# Reading a minibinder interface, swap by swap

The target is a TNase-like domain-containing protein from Actinomycetota, possibly a single domain of it: MRMPSRTPLAIVVAATLTAACSSGSSRGPPSSSPLVPVTKVTDGDTIHVTYLGVDERVRLIGIDTPEVPWYGGKGECYGVEAGLYARSRLSAKTVRLSFDQAHRDRYGRLLAYVYLGGELFNLTLVRLGYATSDAVPPDTAMAPKFSAAEREARAAGRGLWSACPAAGG

The starting design is a 72-residue minibinder: MSEDWYTKIIEEDFGEYRILLFLFKYKNKKGEMVKRWAAFAIDDESELLDYLLGPPDISPEEFVEKFKKKLQ

Predicted complex (target, then binder):
Amino acid sequence: MRMPSRTPLAIVVAATLTAACSSGSSRGPPSSSPLVPVTKVTDGDTIHVTYLGVDERVRLIGIDTPEVPWYGGKGECYGVEAGLYARSRLSAKTVRLSFDQAHRDRYGRLLAYVYLGGELFNLTLVRLGYATSDAVPPDTAMAPKFSAAEREARAAGRGLWSACPAAGG
Amino acid sequence: MSEDWYTKIIEEDFGEYRILLFLFKYKNKKGEMVKRWAAFAIDDESELLDYLLGPPDISPEEFVEKFKKKLQ
Repeated sequence: MRMPSRTPLAIVVAATLTAACSSGSSRGPPSSSPLVPVTKVTDGDTIHVTYLGVDERVRLIGIDTPEVPWYGGKGECYGVEAGLYARSRLSAKTVRLSFDQAHRDRYGRLLAYVYLGGELFNLTLVRLGYATSDAVPPDTAMAPKFSAAEREARAAGRGLWSACPAAGG
Repeated sequence: MSEDWYTKIIEEDFGEYRILLFLFKYKNKKGEMVKRWAAFAIDDESELLDYLLGPPDISPEEFVEKFKKKLQ
């Protein structure tokens, strides 16, 4: 009746990577940044920072803001609102980046949770109805928190959940 | 159904940046359709440099000229 449940937890590759004795290089780069200045806000889920002396594009992971109309598409409901909100909150501020599993996407953008002070800004965008939750493996550490915030924003009719008929459906 | 919330009315190219004007439409909390001008200055990498929102009580050309003065 049931398939035999064998858990082939086979560690196929014995990593011969020699981590330094006292270093925690087993996971690669640090899990967070120092405070970094925000230099541009492209839209609701993409910003630029100066990180280690370099202009870096940052994608706010775990969330998705509606498309803005000036970035090659025709735009989506609440995209301008999300972009302008992010600009009003983050422009000329310093933030801390916190990384999940993948530090960069294939376009070279940093993939991060963005903290403004103690505020997880990715979460604020979802909670206020500027973004939907968007869990994209492997960067899913915050997915339950974002999904819960989305449900709350939807039930309260916040932001896009009241302003955008398609989102309400 | 999603609707087109942004209708591009004017695009002017100045080399290092462009000015785009949209008619922006949305429903307010009373369910009434609201319209606004939305002007954007976009650099050659499609990054937003500046913007102006306002009521559509002047022509699109007049609104763009108002925005150009703000940019200077």

The site centres on a target loop bearing P69, W70 and Y71, which leads into a helix carrying V80, E81, L84 and R87. The target's K40, T42 and H48 form a polar patch on strands, and its A163 and P165 offer a small nonpolar surface. The binder meets this site with four strands and their adjoining loops.

None of these binders has been made or assayed, so every structure and binding effect here is a prediction. Each candidate is built from the best design so far, the incumbent, and compared with it. All swaps are in the binder.

## The target helix and the binder's loops

What happens when Y26→R in the second strand arrives with the loop swaps E3→K and P55→S? Predicted binding is greatly improved, and this candidate becomes the incumbent. Y26 has no lasting contact, whereas R26 lies against target C77 and E81 and forms a salt bridge with the latter. Binder W5 and Y6 also gain contact with target E76, although a few contacts elsewhere fade. Positions 3 and 55 stay clear of the target, so the new charge pair is the likeliest cause, but the swaps are not separated.

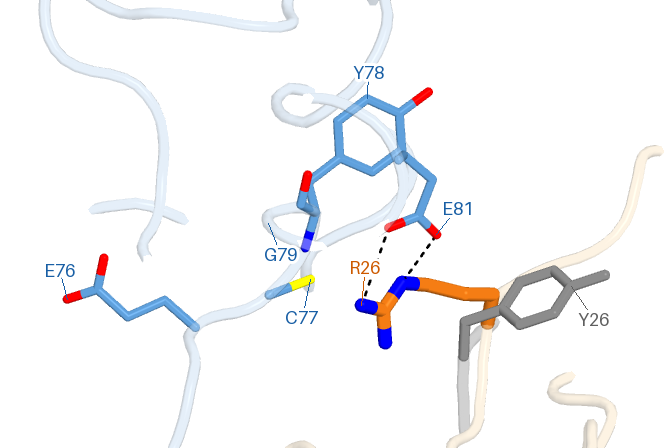
Y26→R near target C77 and E81, with the old side chain in gray, the new one in orange and target residues in blue. In every panel, a dashed line is a polar contact in that particular model; the text counts only contacts that most of the models share.

How does S46→G, which strips a loop residue of its side chain, fare? It scores below the incumbent. Serine rests against target Y71, while glycine only grazes W70 and Y71, and binder Y51 loses its packing against target R87. Glycine lets a backbone move more freely, so the cost may come from a change in how this stretch sits.

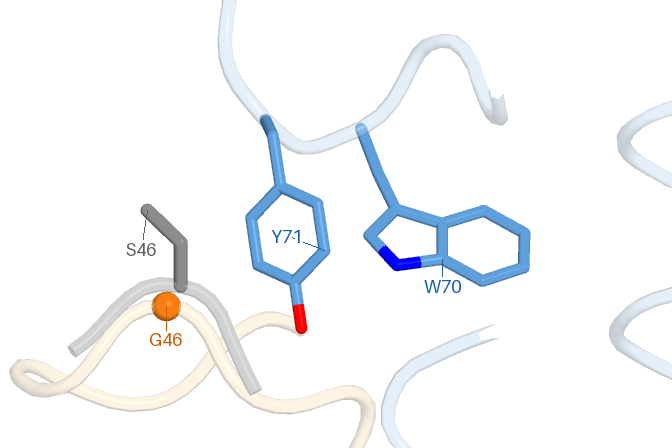
S46→G beside target W70 and Y71.

And W5→D, in the loop near the binder's N terminus? The predicted effect is negative. The broad tryptophan ring spans target E76, C77 and P165, while aspartate reaches only C77. Binder Y51 again comes off target R87. A short, charged side chain is probably a poor cover for a surface that includes a proline ring.

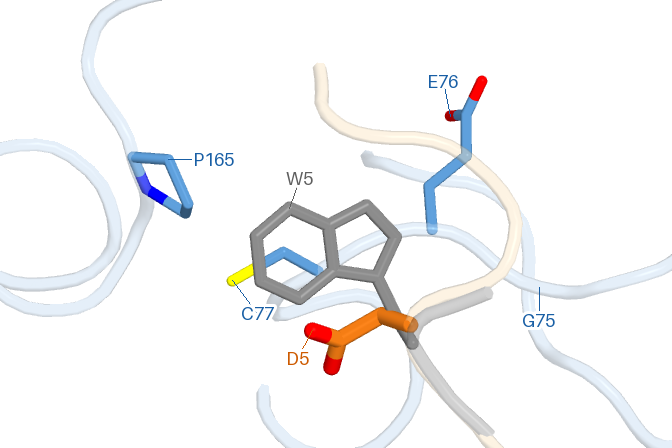
W5→D with target E76, C77 and P165.

## The second strand and the polar patch

Suppose L20→I and F24→P in the second strand are combined with E47→Y in a loop and D50→V in the fourth strand. What follows? The candidate is predicted to bind far more weakly. No reliable pose emerges, so we can read only the old contacts: L20 sits on target W70, and E47 hydrogen bonds to target T42 and H48. F24 and D50 hardly reach the target, but proline lacks the backbone NH used in strand pairing and could disturb the fold itself. The blame cannot be assigned to one swap.

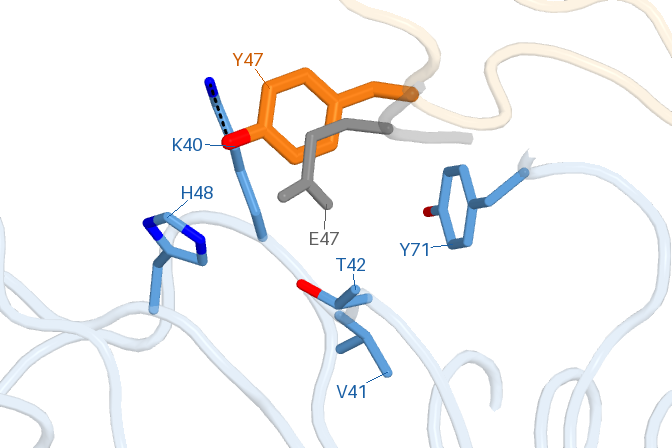
E47→Y with target K40, T42 and H48.

What about L20→F, F22→T and F24→D along that strand, plus E45→R in the loop? This set is predicted to be severely damaging, and the binder again cannot be placed with confidence. In the incumbent, L20 and F22 cover target W70 and P69 respectively, and E45 pairs with target K40. Arginine would bring positive charge toward that lysine, and aspartate at 24 negative charge toward target E81. Repulsion and a reshaped hydrophobic face are both plausible causes.

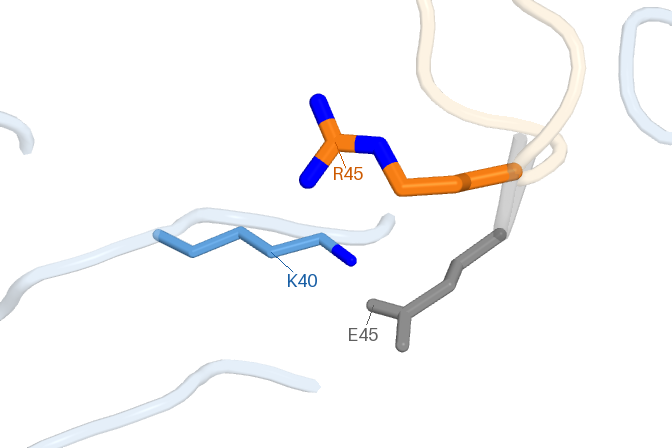
E45→R and target K40.

Does F22→L alone make a difference? Predicted binding is essentially unchanged, and the incumbent stays. Leucine lies on target P69 as phenylalanine does, suggesting that this contact needs a hydrophobic group but no ring. Elsewhere, binder K27 gains a hydrogen bond to the backbone of target S162, while binder D4 loses its salt bridge to target K74.

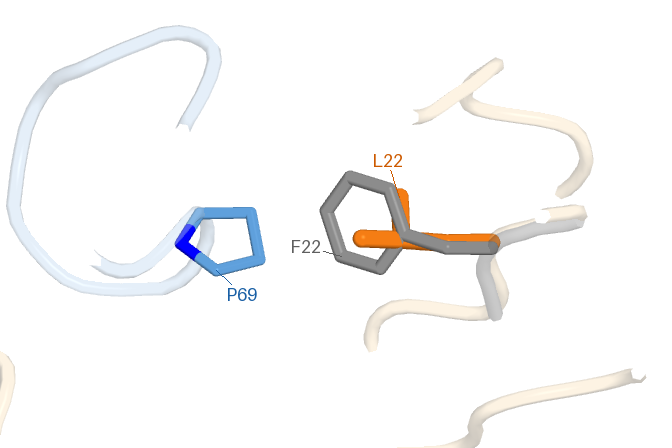
F22→L against target P69.

## The target loop from P69 to the helix

Back in the binder's loop, what does S46→A do? Predicted binding is reduced. Alanine still touches target Y71, so the direct contact does not explain the result. As with glycine, binder Y51 loses its packing on target R87, which may point to an indirect effect of removing the serine hydroxyl.

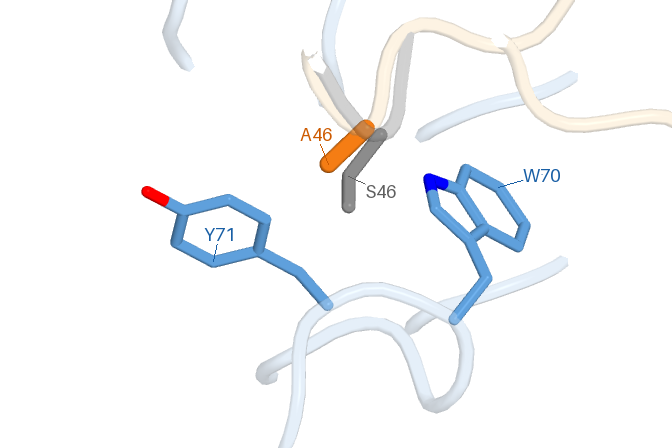
S46→A beside target W70 and Y71.

Now take Y6→L in the first strand, E47→Q in the loop and L49→I in the fourth strand. Where does that candidate land? It scores far below the incumbent. Y6 lies along target P69, G75, E76 and V80 and hydrogen bonds to the target backbone, whereas leucine keeps only P69. Q47 still touches target K40 but gives up the bonds to T42 and H48. Position 49 holds target R87 through its backbone, and isoleucine preserves that. The losses at 6 and 47 are therefore the main suspects.

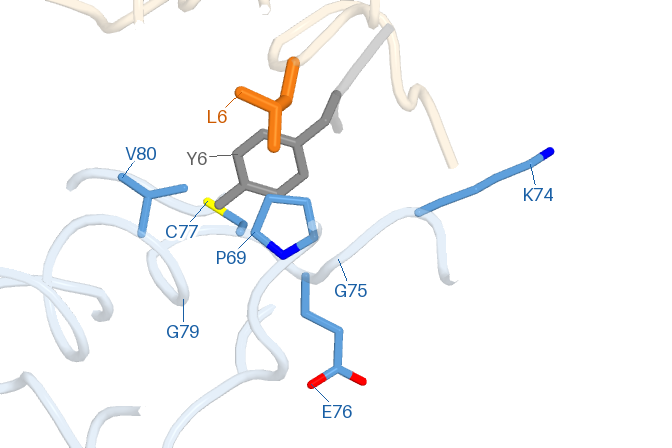
Y6→L among target P69, G75, E76 and V80.

What would you expect from Y6→D, R26→Q, F40→V and D43→G together? The predicted effect is strongly negative, and the binder shifts on the target. D6 finds a hydrogen bond to the backbone of target Y78 but sits near the like charge of E81. Q26 loses the salt bridge to that same glutamate. V40, in the third strand, keeps target W70 but no longer reaches V80, while position 43 has little contact to lose. Even the unedited binder E47 lets go of target T42 and H48, showing how far the consequences of a shifted pose can spread.

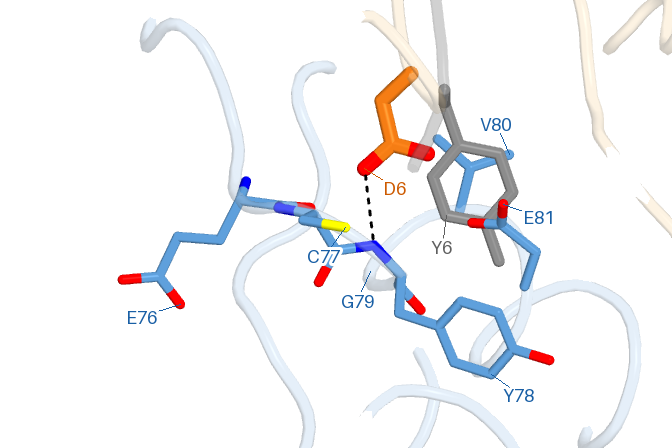
Y6→D near target Y78, V80 and E81, with the old binder laid onto the new pose.

## The surfaces facing E81 and W70

What comes of F24→Q, a polar side chain in place of a ring on the second strand? The swap is predicted to be advantageous, and the candidate takes over as incumbent. Phenylalanine only brushes target E81, while the glutamine amide donates a hydrogen bond to it. Binder R36 also gains a salt bridge to E81, and R26 keeps its own while losing some packing. The carboxylate appears better served by polar partners than by a hydrophobic neighbour.

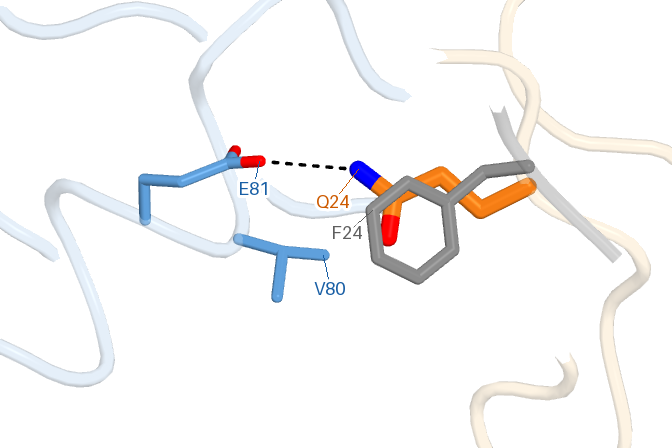
F24→Q next to target V80 and E81.

With Q24 in place, how does S46→G fare? This time it is predicted to be tolerated, though it is not carried forward. Glycine again trades packing on target Y71 for a glancing touch, but no contact elsewhere disappears. The cost of a swap evidently depends on the design that receives it.

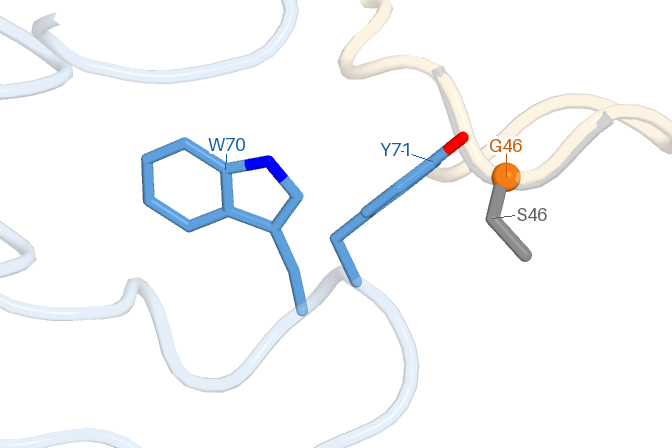
S46→G with target W70 and Y71.

What does a larger aromatic, F40→W, do in the third strand? Predicted binding is sharply reduced, and no trustworthy pose remains. Phenylalanine contacts both W70 and V80 of the target. The bulkier indole may not fit that space, although without a pose this remains an inference.

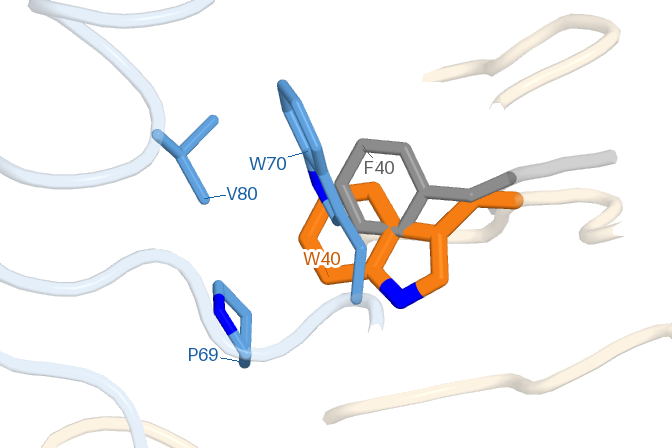
F40→W with target P69, W70 and V80.

How about the strand swaps K27→V, I42→F and Y51→M, along with E45→W in the loop? The candidate is predicted to bind much more weakly. The nonpolar contacts survive: V27 meets target A163 and adds P165, F42 stays on target W70, and M51 on target L84. However, W45 forfeits the salt bridge to target K40, binder Y6 loses target E76, and binder E47 loses its bond to target T42. Extra hydrophobic surface seems not to repay these polar losses.

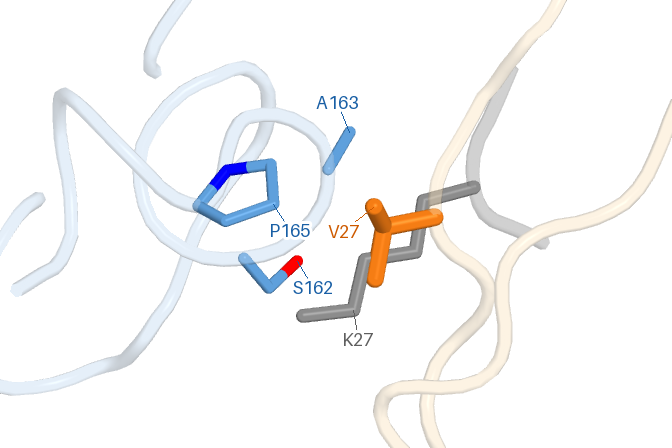
K27→V near target S162, A163 and P165.

What happens when R36→Q removes a charge from the third strand? The swap is predicted to be highly damaging. Arginine forms a salt bridge with target E81, while the shorter, neutral glutamine makes no stable contact. Binder K27 picks up target P165, which does not compensate. Because this swap stands alone, it is good evidence that R36 matters even with Q24 and R26 already attending to E81.

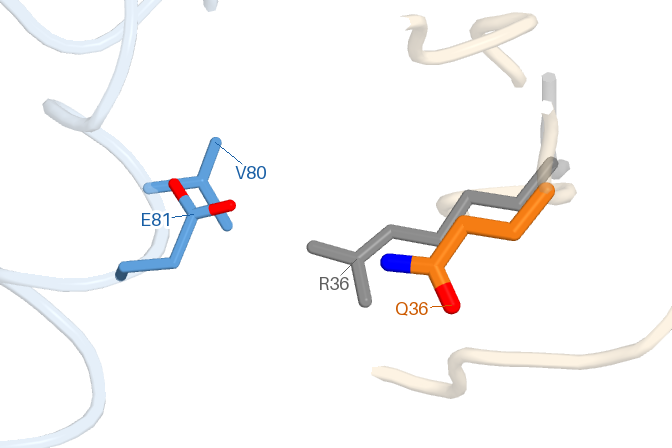
R36→Q near target V80 and E81.

## From the P69 loop across to R87

What does Y6→L do by itself? It scores far below the incumbent. Leucine retains packing on target P69, G75 and V80, but loses contact with E76 and the hydrogen bonds to the E76 and V80 backbone. Hydrophobic bulk seems insufficient here, since tyrosine also supplies reach and a hydroxyl that can engage the target's main chain.

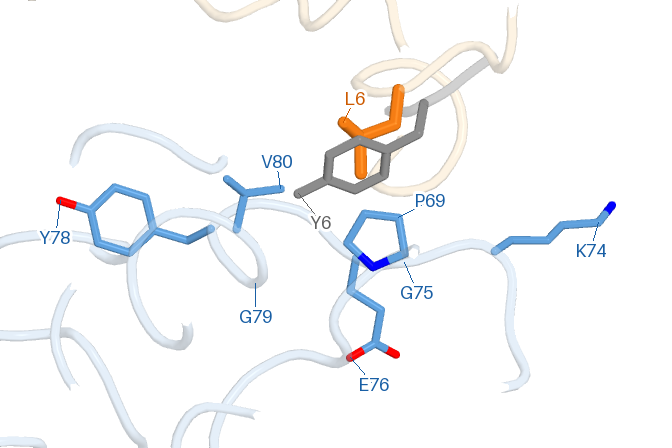
Y6→L with target P69, G75, E76 and V80.

Consider the strand swaps R18→K, I42→V and L49→V together with S46→G. Which way does this go? The candidate is predicted to bind more tightly and becomes the incumbent. Position 18 stays off the target, V42 touches target W70 as isoleucine does, and V49 keeps the backbone bond to target R87. G46 once more loosens the contact with target Y71. These contacts do not explain the gain. Valine's preference for strands might contribute, but no single swap can claim the credit.

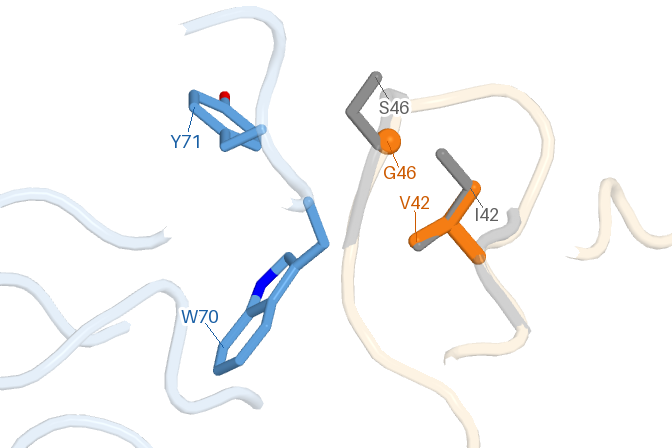
S46→G and I42→V beside target W70 and Y71.

And if L20→W, R36→Y, L48→M and Y51→F are made across the sheet and its loop? The predicted effect is strongly negative, so the incumbent stands. W20 keeps target W70 and adds G72, M48 retains target W70 and R87, and F51 stays on target L84. Y36, though, offers target E81 a hydrogen bond in place of a salt bridge. Binder E47 also takes over target K40 from E45 and leaves target T42. Losing the charge at 36 is a likely contributor, in keeping with R36→Q.

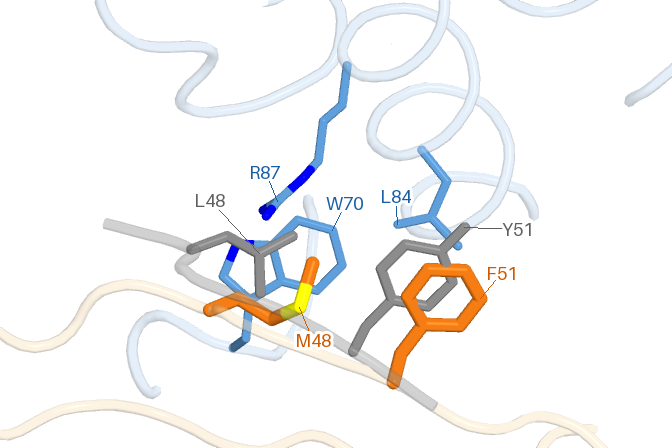
L48→M and Y51→F with target W70, L84 and R87.

## The whole interface

The best design carries E3→K, R18→K, F24→Q, Y26→R, I42→V, S46→G, L49→V and P55→S, and is predicted to bind far more tightly than the start: MSKDWYTKIIEEDFGEYKILLFLQKRKNKKGEMVKRWAAFAVDDEGELVDYLLGSPDISPEEFVEKFKKKLQ

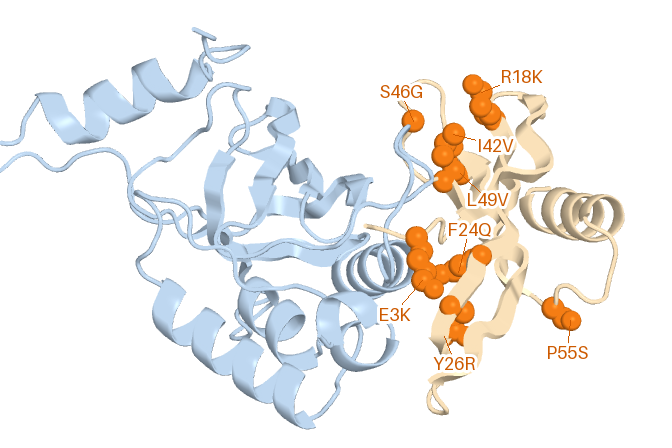
The final complex, with the target in pale blue, the binder in pale orange and side chains that differ from the start as orange spheres.

So what does this target want? Around its E81, the predictions favor positive charges and hydrogen bond donors: binder R36 and Q24, each supported by a single swap, and R26, supported only in combination. Along the target loop they favor tyrosine at binder position 6, for packing and backbone hydrogen bonds, and tryptophan at 5 against target C77 and P165.

Over target P69, W70 and V80, they favor hydrophobic side chains of fitting size at binder positions 20, 22, 40, 42 and 48, with leucine or phenylalanine acceptable at 22. The best design also keeps E45 and E47 at the target's polar patch, Y51 on target L84, and backbone bonds from 48 and 49 to target R87, though none of these is tested alone.

The predictions argue against enlarging F40 to tryptophan, neutralizing R36, or replacing the rings at 5 and 6 with smaller side chains. With less certainty, they also discourage proline in the second strand and like charges facing target E81 or K40.